A tryptophan sitting just ahead of a CGPC motif is the landmark of this site. The target is a thioredoxin domain-containing protein from Nitrospirota, and the binder is an 85-residue minibinder with three helices. Every structure and binding outcome below is a computed prediction, with no experimental measurement behind it.

Target sequence: MLGCDTAPESEATGNASVGTTPVLTEAPRIGHLAPDFVLTSLDGREVRLSDYRGHVVFLNFWATWCGPCKVEMPAIERLYREYRRQGFTILAVSADLEGPAVTRPYRDALGLTFTIAHDPEAVVMRLYGVRTLPVTFLVDREGVITHQIFGARDWQEPEARDGIRRLLQVR

Starting binder: VNPEEIASSEGATAGYKSPEEFLEFFEKELERLKKKFEGVENPEYEENYREARELIEKVKKGADLSKLAKLIKYYAFFIRLLKPQ

Predicted complex (target, then binder):
């Protein structure tokens, strides 16, 4: 009687690690896909993070009552105006419970032109592990978090601008 | 938290007609959040809730809301970040 040796090819435990595209998981950490979300913008548009694939996304968590957040906003606006035509976008997610009622006058007073969205229930902030404001995540064109910056920063200083330019040069 | 750094909050009362309107809004929010923590022991929640309540009571007794509004908003925000256990 001939025994057919039907031993299956050994599937390597963890066999997805060879010959496959790296599987990136969503996690609020450098080197991971930025967790996707949908929020409503100040102008009433639906904003989905994953719709910005192909853009470098400056994901900023803030509130109108946050003093350090206010200090950095003018520099963030200048950064946006300089790079917006190169696939750079800013998504500023407000923690304000009042939503547009407080963020609209704030936007108008500072002349902000980037997208402001609202997270009044802190759902996205919890998803990103935000515990203080401001916090900025830089997300590359493939949706991967490359930087996490705690606290206010002078976004006009050469090192910050160089960091943004490097991300924009990656295709 | 340093009270002097917080007390100078600009625009924290924007959109409210009066201190009473502000307090009504944030008391309602704190009661909503309290329901999420019913029957749950969470020391961070209890501390931040107590701090927010104390500030609200000070405003009810005549403290200047413009000096305390930012801090009330901060504690309500921090509670919203917490998960019930």

At the start, the binder's helix 3 lies against target W65 and reaches across to M125 and R131, while helix 1 meets the target loop carrying L97 and E98. Each step makes a mutation in the current lead, meaning the best design so far, and is judged against it.

## Step 1: F77I

The F77I variant is predicted to be a far weaker binder than the starting design. F77, on helix 3, rests against target W65, A95, M125 and L133, a hydrophobic patch well suited to an aromatic ring. The isoleucine variant cannot be placed reliably on the target, so its contacts are unknown, but a shorter, branched side chain probably fills the patch poorly. F77 stays.

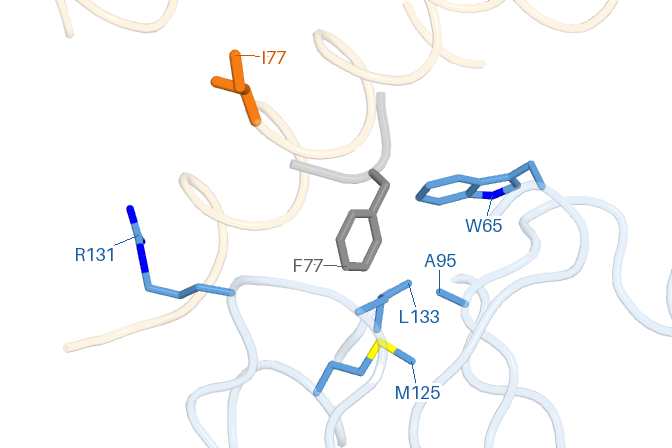
F77I overlaid on the earlier pose near target W65, A95, M125, R131 and L133, with the old side chain gray, the new one orange and target residues blue. The close-ups each come from a single predicted structure, whose polar contacts are dashed; a bond that most other predictions lack is treated as absent in the text.

## Step 2: L81P

Should L81P be adopted, the target is expected to be held far more weakly. Binder L81 leans on target R131 from late in helix 3, and the proline variant has no trustworthy bound arrangement. Proline lacks the backbone NH that a helix needs, so it may distort the stretch carrying binder F77 and R80 as well. The mutation is dropped.

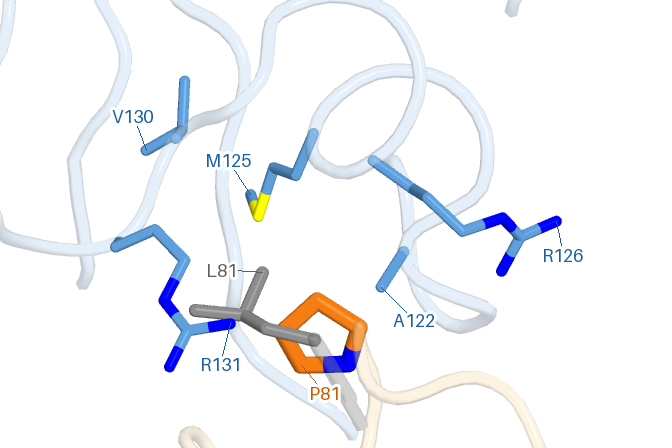
L81P with target A122, M125, R126, V130 and R131.

## Step 3: F26Y

The short version for F26Y: likely better binding. On helix 1, F26 only grazes target L97 and E98, whereas tyrosine settles against L97 and hydrogen bonds to E98. A ring tipped with a hydroxyl plausibly suits this pairing of a greasy residue and an acid.

Other contacts shift too. Binder V1 and I6 reach target A109 and Y106 respectively, and the binder's P3 backbone hydrogen bonds to target K70. Binder F25 leaves target E98, and binder R80 loses its hydrogen bond to the target's A95 backbone. F26Y is carried forward.

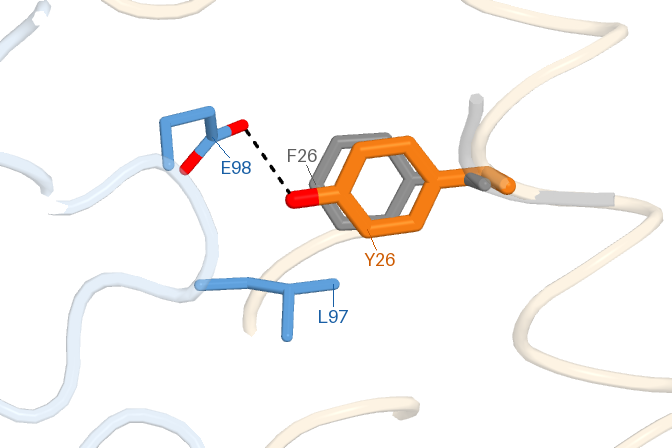
F26Y beside target L97 and E98.

## Step 4: F25Q

With the current lead as the baseline, F25Q raises predicted affinity. F25, also on helix 1, touches target L97, while glutamine has no lasting partner. Binder R80 gains contact with target E121, and the contacts just acquired by binder V1, P3 and I6 disappear. These changes don't readily explain the gain. F25Q joins F26Y in the current lead.

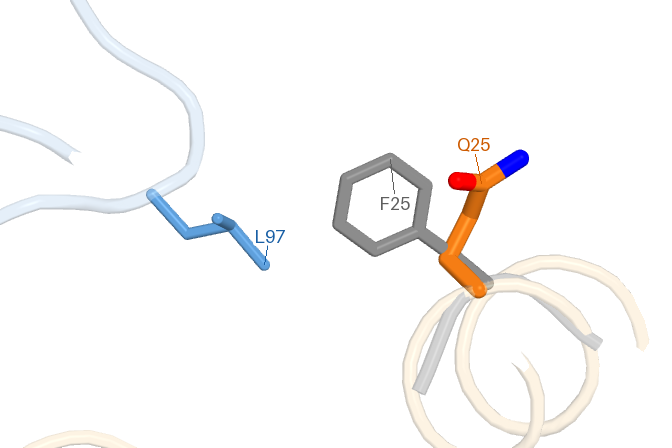
F25Q beside target L97.

## Step 5: Y74Q

All told, the Y74Q variant is modelled to bind about as well as the current lead. Both side chains lie against target W65 from helix 3, although binder R80 loses touch with target L97 in the variant. This contact with the tryptophan apparently doesn't require an aromatic partner. Y74 is retained.

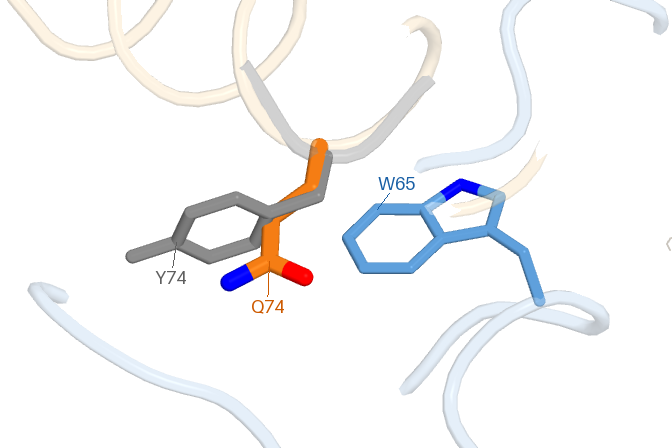
Y74Q next to target W65.

## Step 6: Y16Q

The Y16Q variant is essentially no different from the current lead in predicted binding. Y16, in a binder loop, touches and hydrogen bonds to target E98, and glutamine keeps neither interaction. Meanwhile, target L97 gains binder Q25 as a neighbour and loses binder R80. The missing bond may be affordable because E98 still has binder Y26 and K73 as partners. Y16 stays.

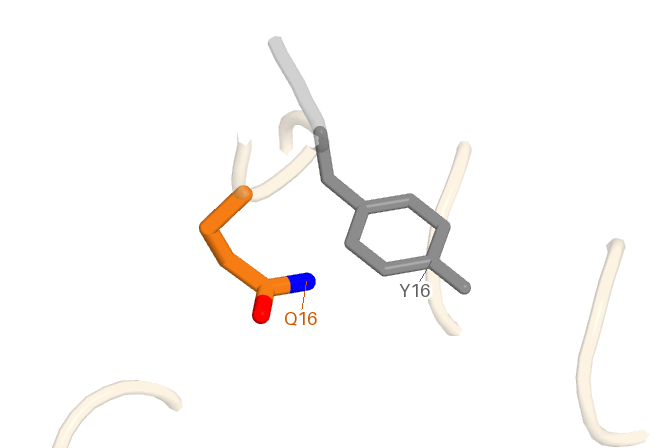
Y16Q with the old binder overlaid on the new pose and no target residue near enough to draw.

## Step 7: K70G

Adopt K70G, and the target is predicted to be held more tightly. The binder's K70, on helix 3, presses against target W65, which glycine hardly reaches. Binder Q25 also picks up contact with target L97.

Glycine usually costs helix stability, so the gain is not an obvious one. Perhaps removing a long, charged side chain eases crowding around the tryptophan, though the contacts don't establish that. The current lead now carries F25Q, F26Y and K70G.

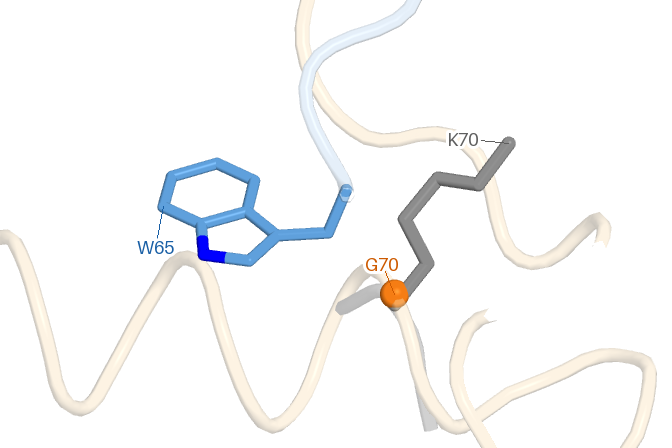
Binder mutation K70G next to target W65.

## Step 8: L82V

The short version for L82V: likely no change in binding. L82, in the tail after helix 3, only brushes target R126 and R131, and valine brushes R126 alone. With so little contact at stake, a smaller hydrophobic residue seems to cost nothing. It is not carried forward.

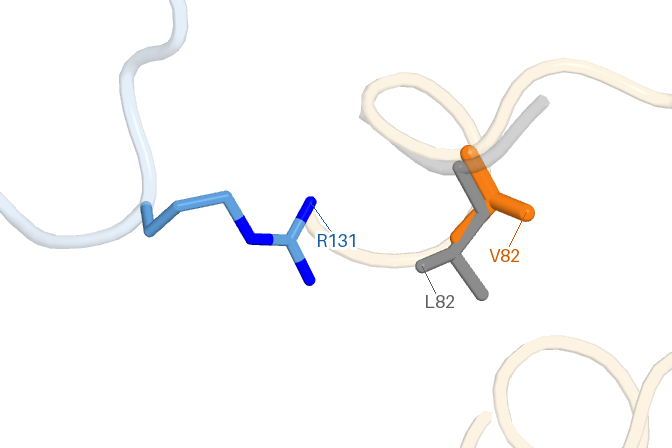
L82V near target R131.

## Step 9: S8K

Against the current lead, S8K keeps computed affinity at baseline. S8, in the binder's N-terminal loop, makes a backbone-to-backbone hydrogen bond with target W65. Lysine loses that bond and just skims target W65 and G67, which suggests that the bond adds little on balance. S8 remains.

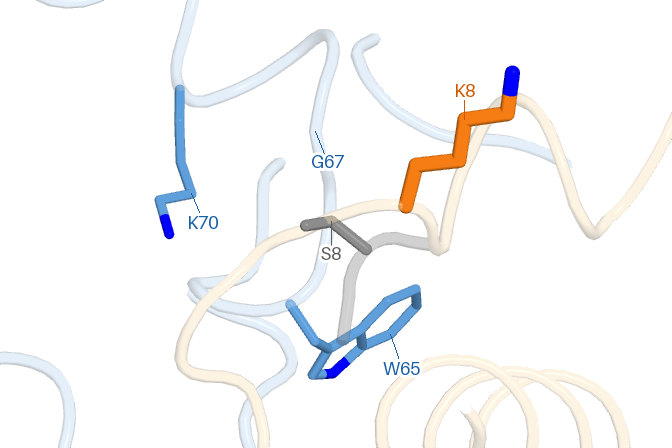
S8K with target W65, G67 and K70.

## Step 10: F77I

All told, F77I in the current lead is predicted to bind the target more weakly. This time the contacts can be read: isoleucine keeps target W65 and A95 but fails to reach M125 and L133. Binder L81 also trades target R131 for M125.

The penalty is plain, though smaller than in step 1. Both results fit the idea that the phenyl ring spans a hydrophobic patch that isoleucine can only partly cover. F77 is kept.

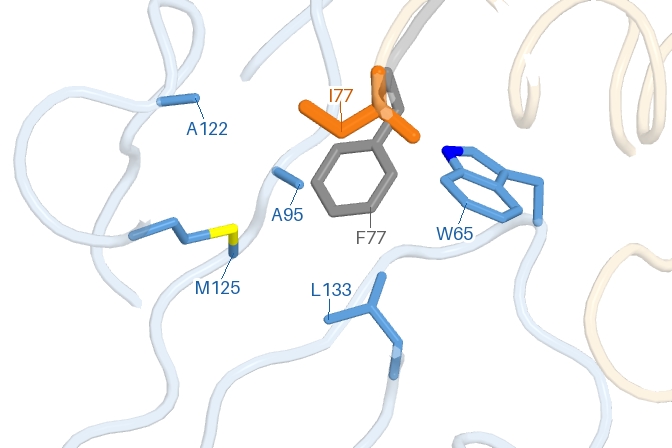
F77I among target W65, A95, A122, M125 and L133.

## Step 11: E5A

The E5A variant is on a par with the current lead in modelled binding. Glutamate and alanine alike make only glancing contact with target P68 from the binder's N-terminal loop, so the charge appears to do little at the interface. E5 stays.

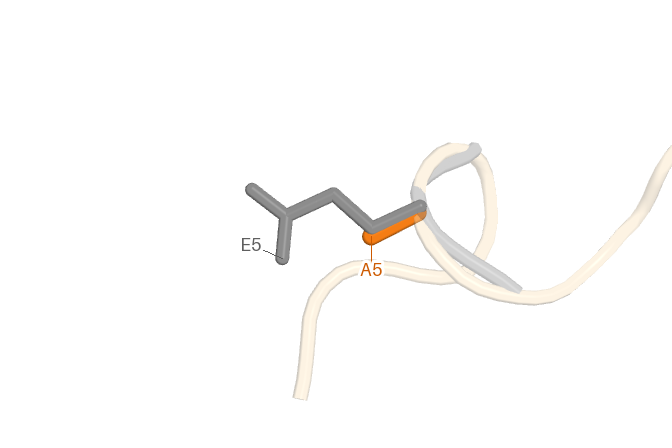
E5A, with no target residue close enough to be shown.

## Step 12: R32N

Should R32N be adopted, the target is expected to be held about equally tightly. R32, on helix 1, forms a salt bridge with target E121 in the starting design, but has no persistent contact in the current lead. Asparagine has none either, so there is presumably little left to lose. The lead is unchanged.

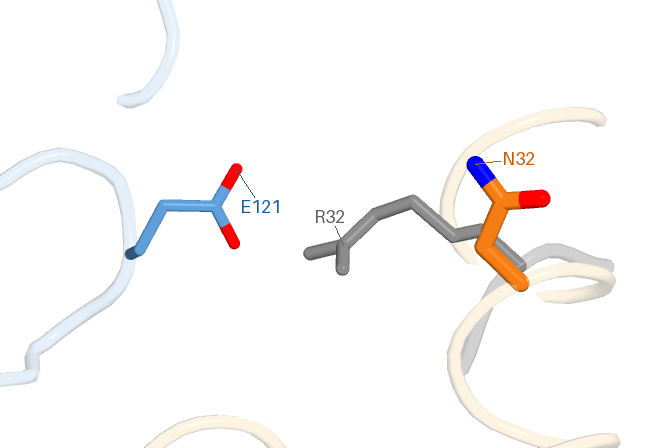
R32N near target E121.

## Step 13: S8M

In short, S8M is predicted to leave binding where it is. Methionine preserves serine's backbone hydrogen bond with target W65 and adds packing against target W65, C66, G67 and K70. The cost of ordering a flexible side chain on a loop may cancel any benefit. As with S8K, the position seems tolerant, and serine is retained.

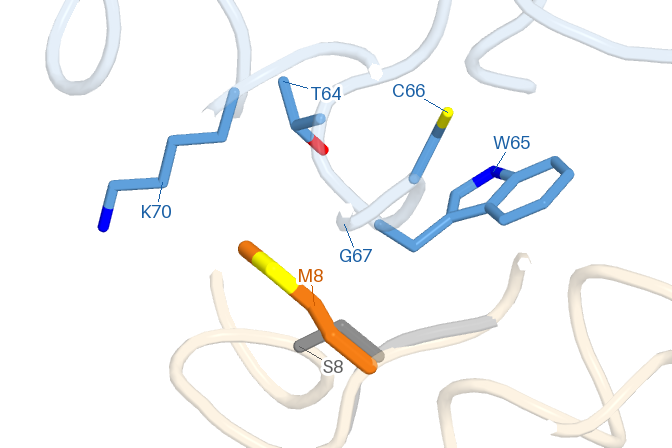
S8M alongside target T64, W65, C66, G67 and K70.

## Step 14: A14F

Taking the current lead as the baseline, A14F leaves predicted affinity about level. A14, in a binder loop, scarcely meets target V102, while phenylalanine rests on target P105. Aromatic rings often pair well with proline, but this contact may be too peripheral to matter. A14 stays.

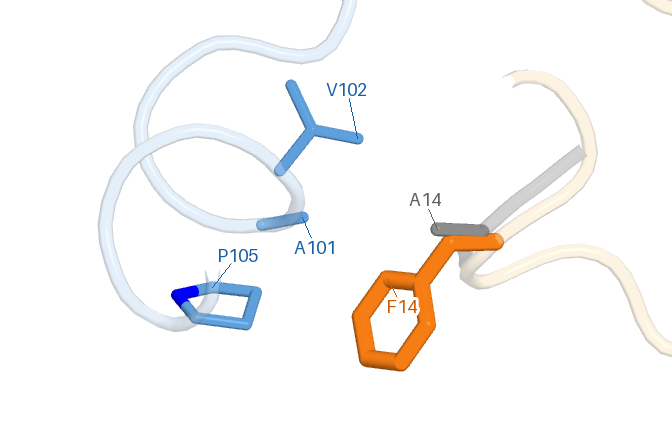
A14F with target A101, V102 and P105.

## Step 15: L81F

Overall, the L81F variant is computed to bind much as the current lead does. Where leucine contacts target R131, phenylalanine spreads over target M125, R126, G129, V130 and R131, and its backbone hydrogen bonds to R126.

In exchange, binder F77 loses target L133 and binder Q25 loses target L97, so the gains and losses may offset each other. Set beside L81P, this suggests the position accepts extra bulk provided the residue suits a helix. L81 is kept.

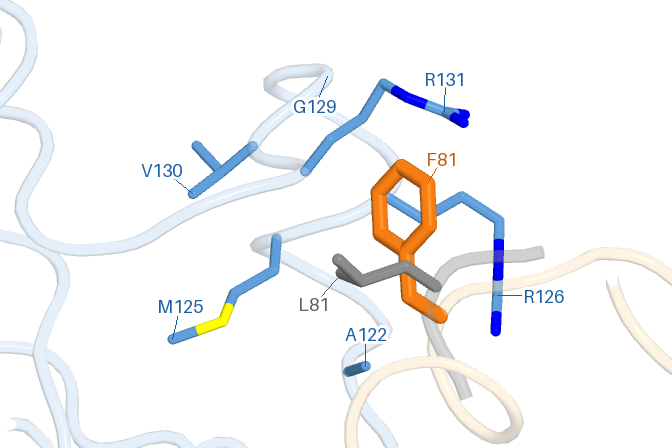
L81F among target A122, M125, R126, G129, V130 and R131.

## Step 16: R80I

The R80I variant is predicted to be about as strong a binder as the current lead. From helix 3, R80 lies against target L97, hydrogen bonds to the target's P120 backbone, and uses its own backbone to bond with target R126. Isoleucine instead sits against target E121 and A122.

Binder K83 then forms a salt bridge with E121 and a hydrogen bond to its backbone, which may compensate. Less favourably, binder E29 ends up near the like-charged E121, and binder L81 loses target R131. R80 remains.

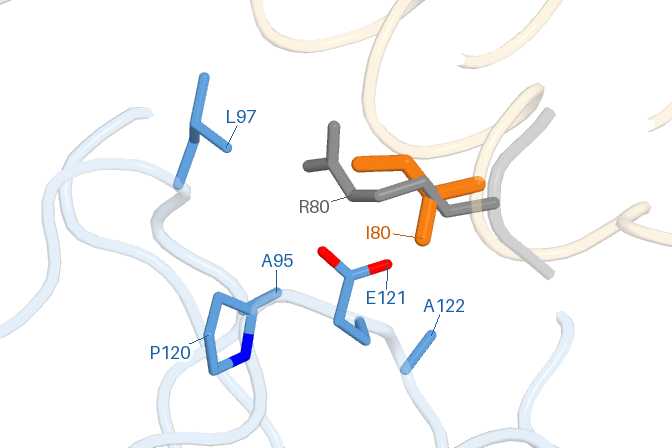
R80I with target A95, L97, P120, E121 and A122.

## Step 17: E29D

With E29D in place, the expected grip on the target is about the same. Both acids touch target L97 from helix 1, so shortening the side chain preserves the contact as well as the charge, which probably explains the tie. E29 stays.

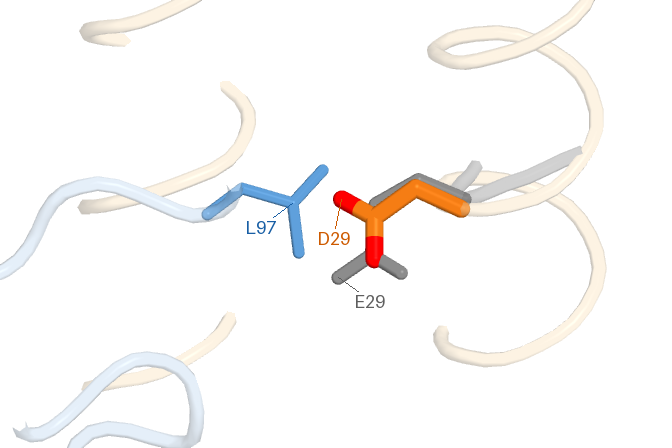
E29D beside target L97.

## The resulting design and what the target wants

The best design overall is the lead from step 7, carrying F25Q, F26Y and K70G, and it is predicted to bind far better than the start.

Final binder: VNPEEIASSEGATAGYKSPEEFLEQYEKELERLKKKFEGVENPEYEENYREARELIEKVKKGADLSKLAGLIKYYAFFIRLLKPQ

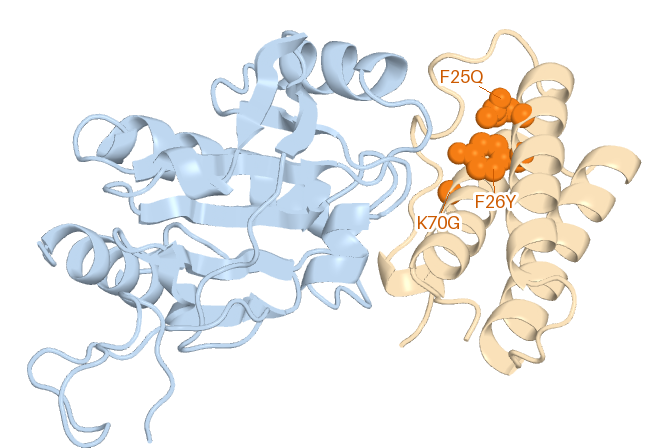
The whole final complex, with the target pale blue, the binder pale orange and the side chains that differ from the start as orange spheres.

The predictions favor a binder anchored by helix 3, with phenylalanine at position 77 spanning target W65, A95, M125 and L133. Position 81 does well with a helix-compatible hydrophobic residue against target R131, either leucine or phenylalanine. Beside target W65, glycine is preferred to lysine at binder position 70, while position 74 takes tyrosine or glutamine.

On helix 1, they favor tyrosine at position 26, where it meets both target L97 and E98, and glutamine over phenylalanine at position 25. Salt bridges from binder K73 to target E98 and from binder E44 to target R131 appear in both the starting and final models, though no mutation tests them.

The mutations to avoid, by these predictions, are isoleucine at binder position 77 and proline at 81. Extra contact alone is also a poor guide, since larger side chains at binder positions 8, 14 and 81 can touch more of the target without improving predicted binding.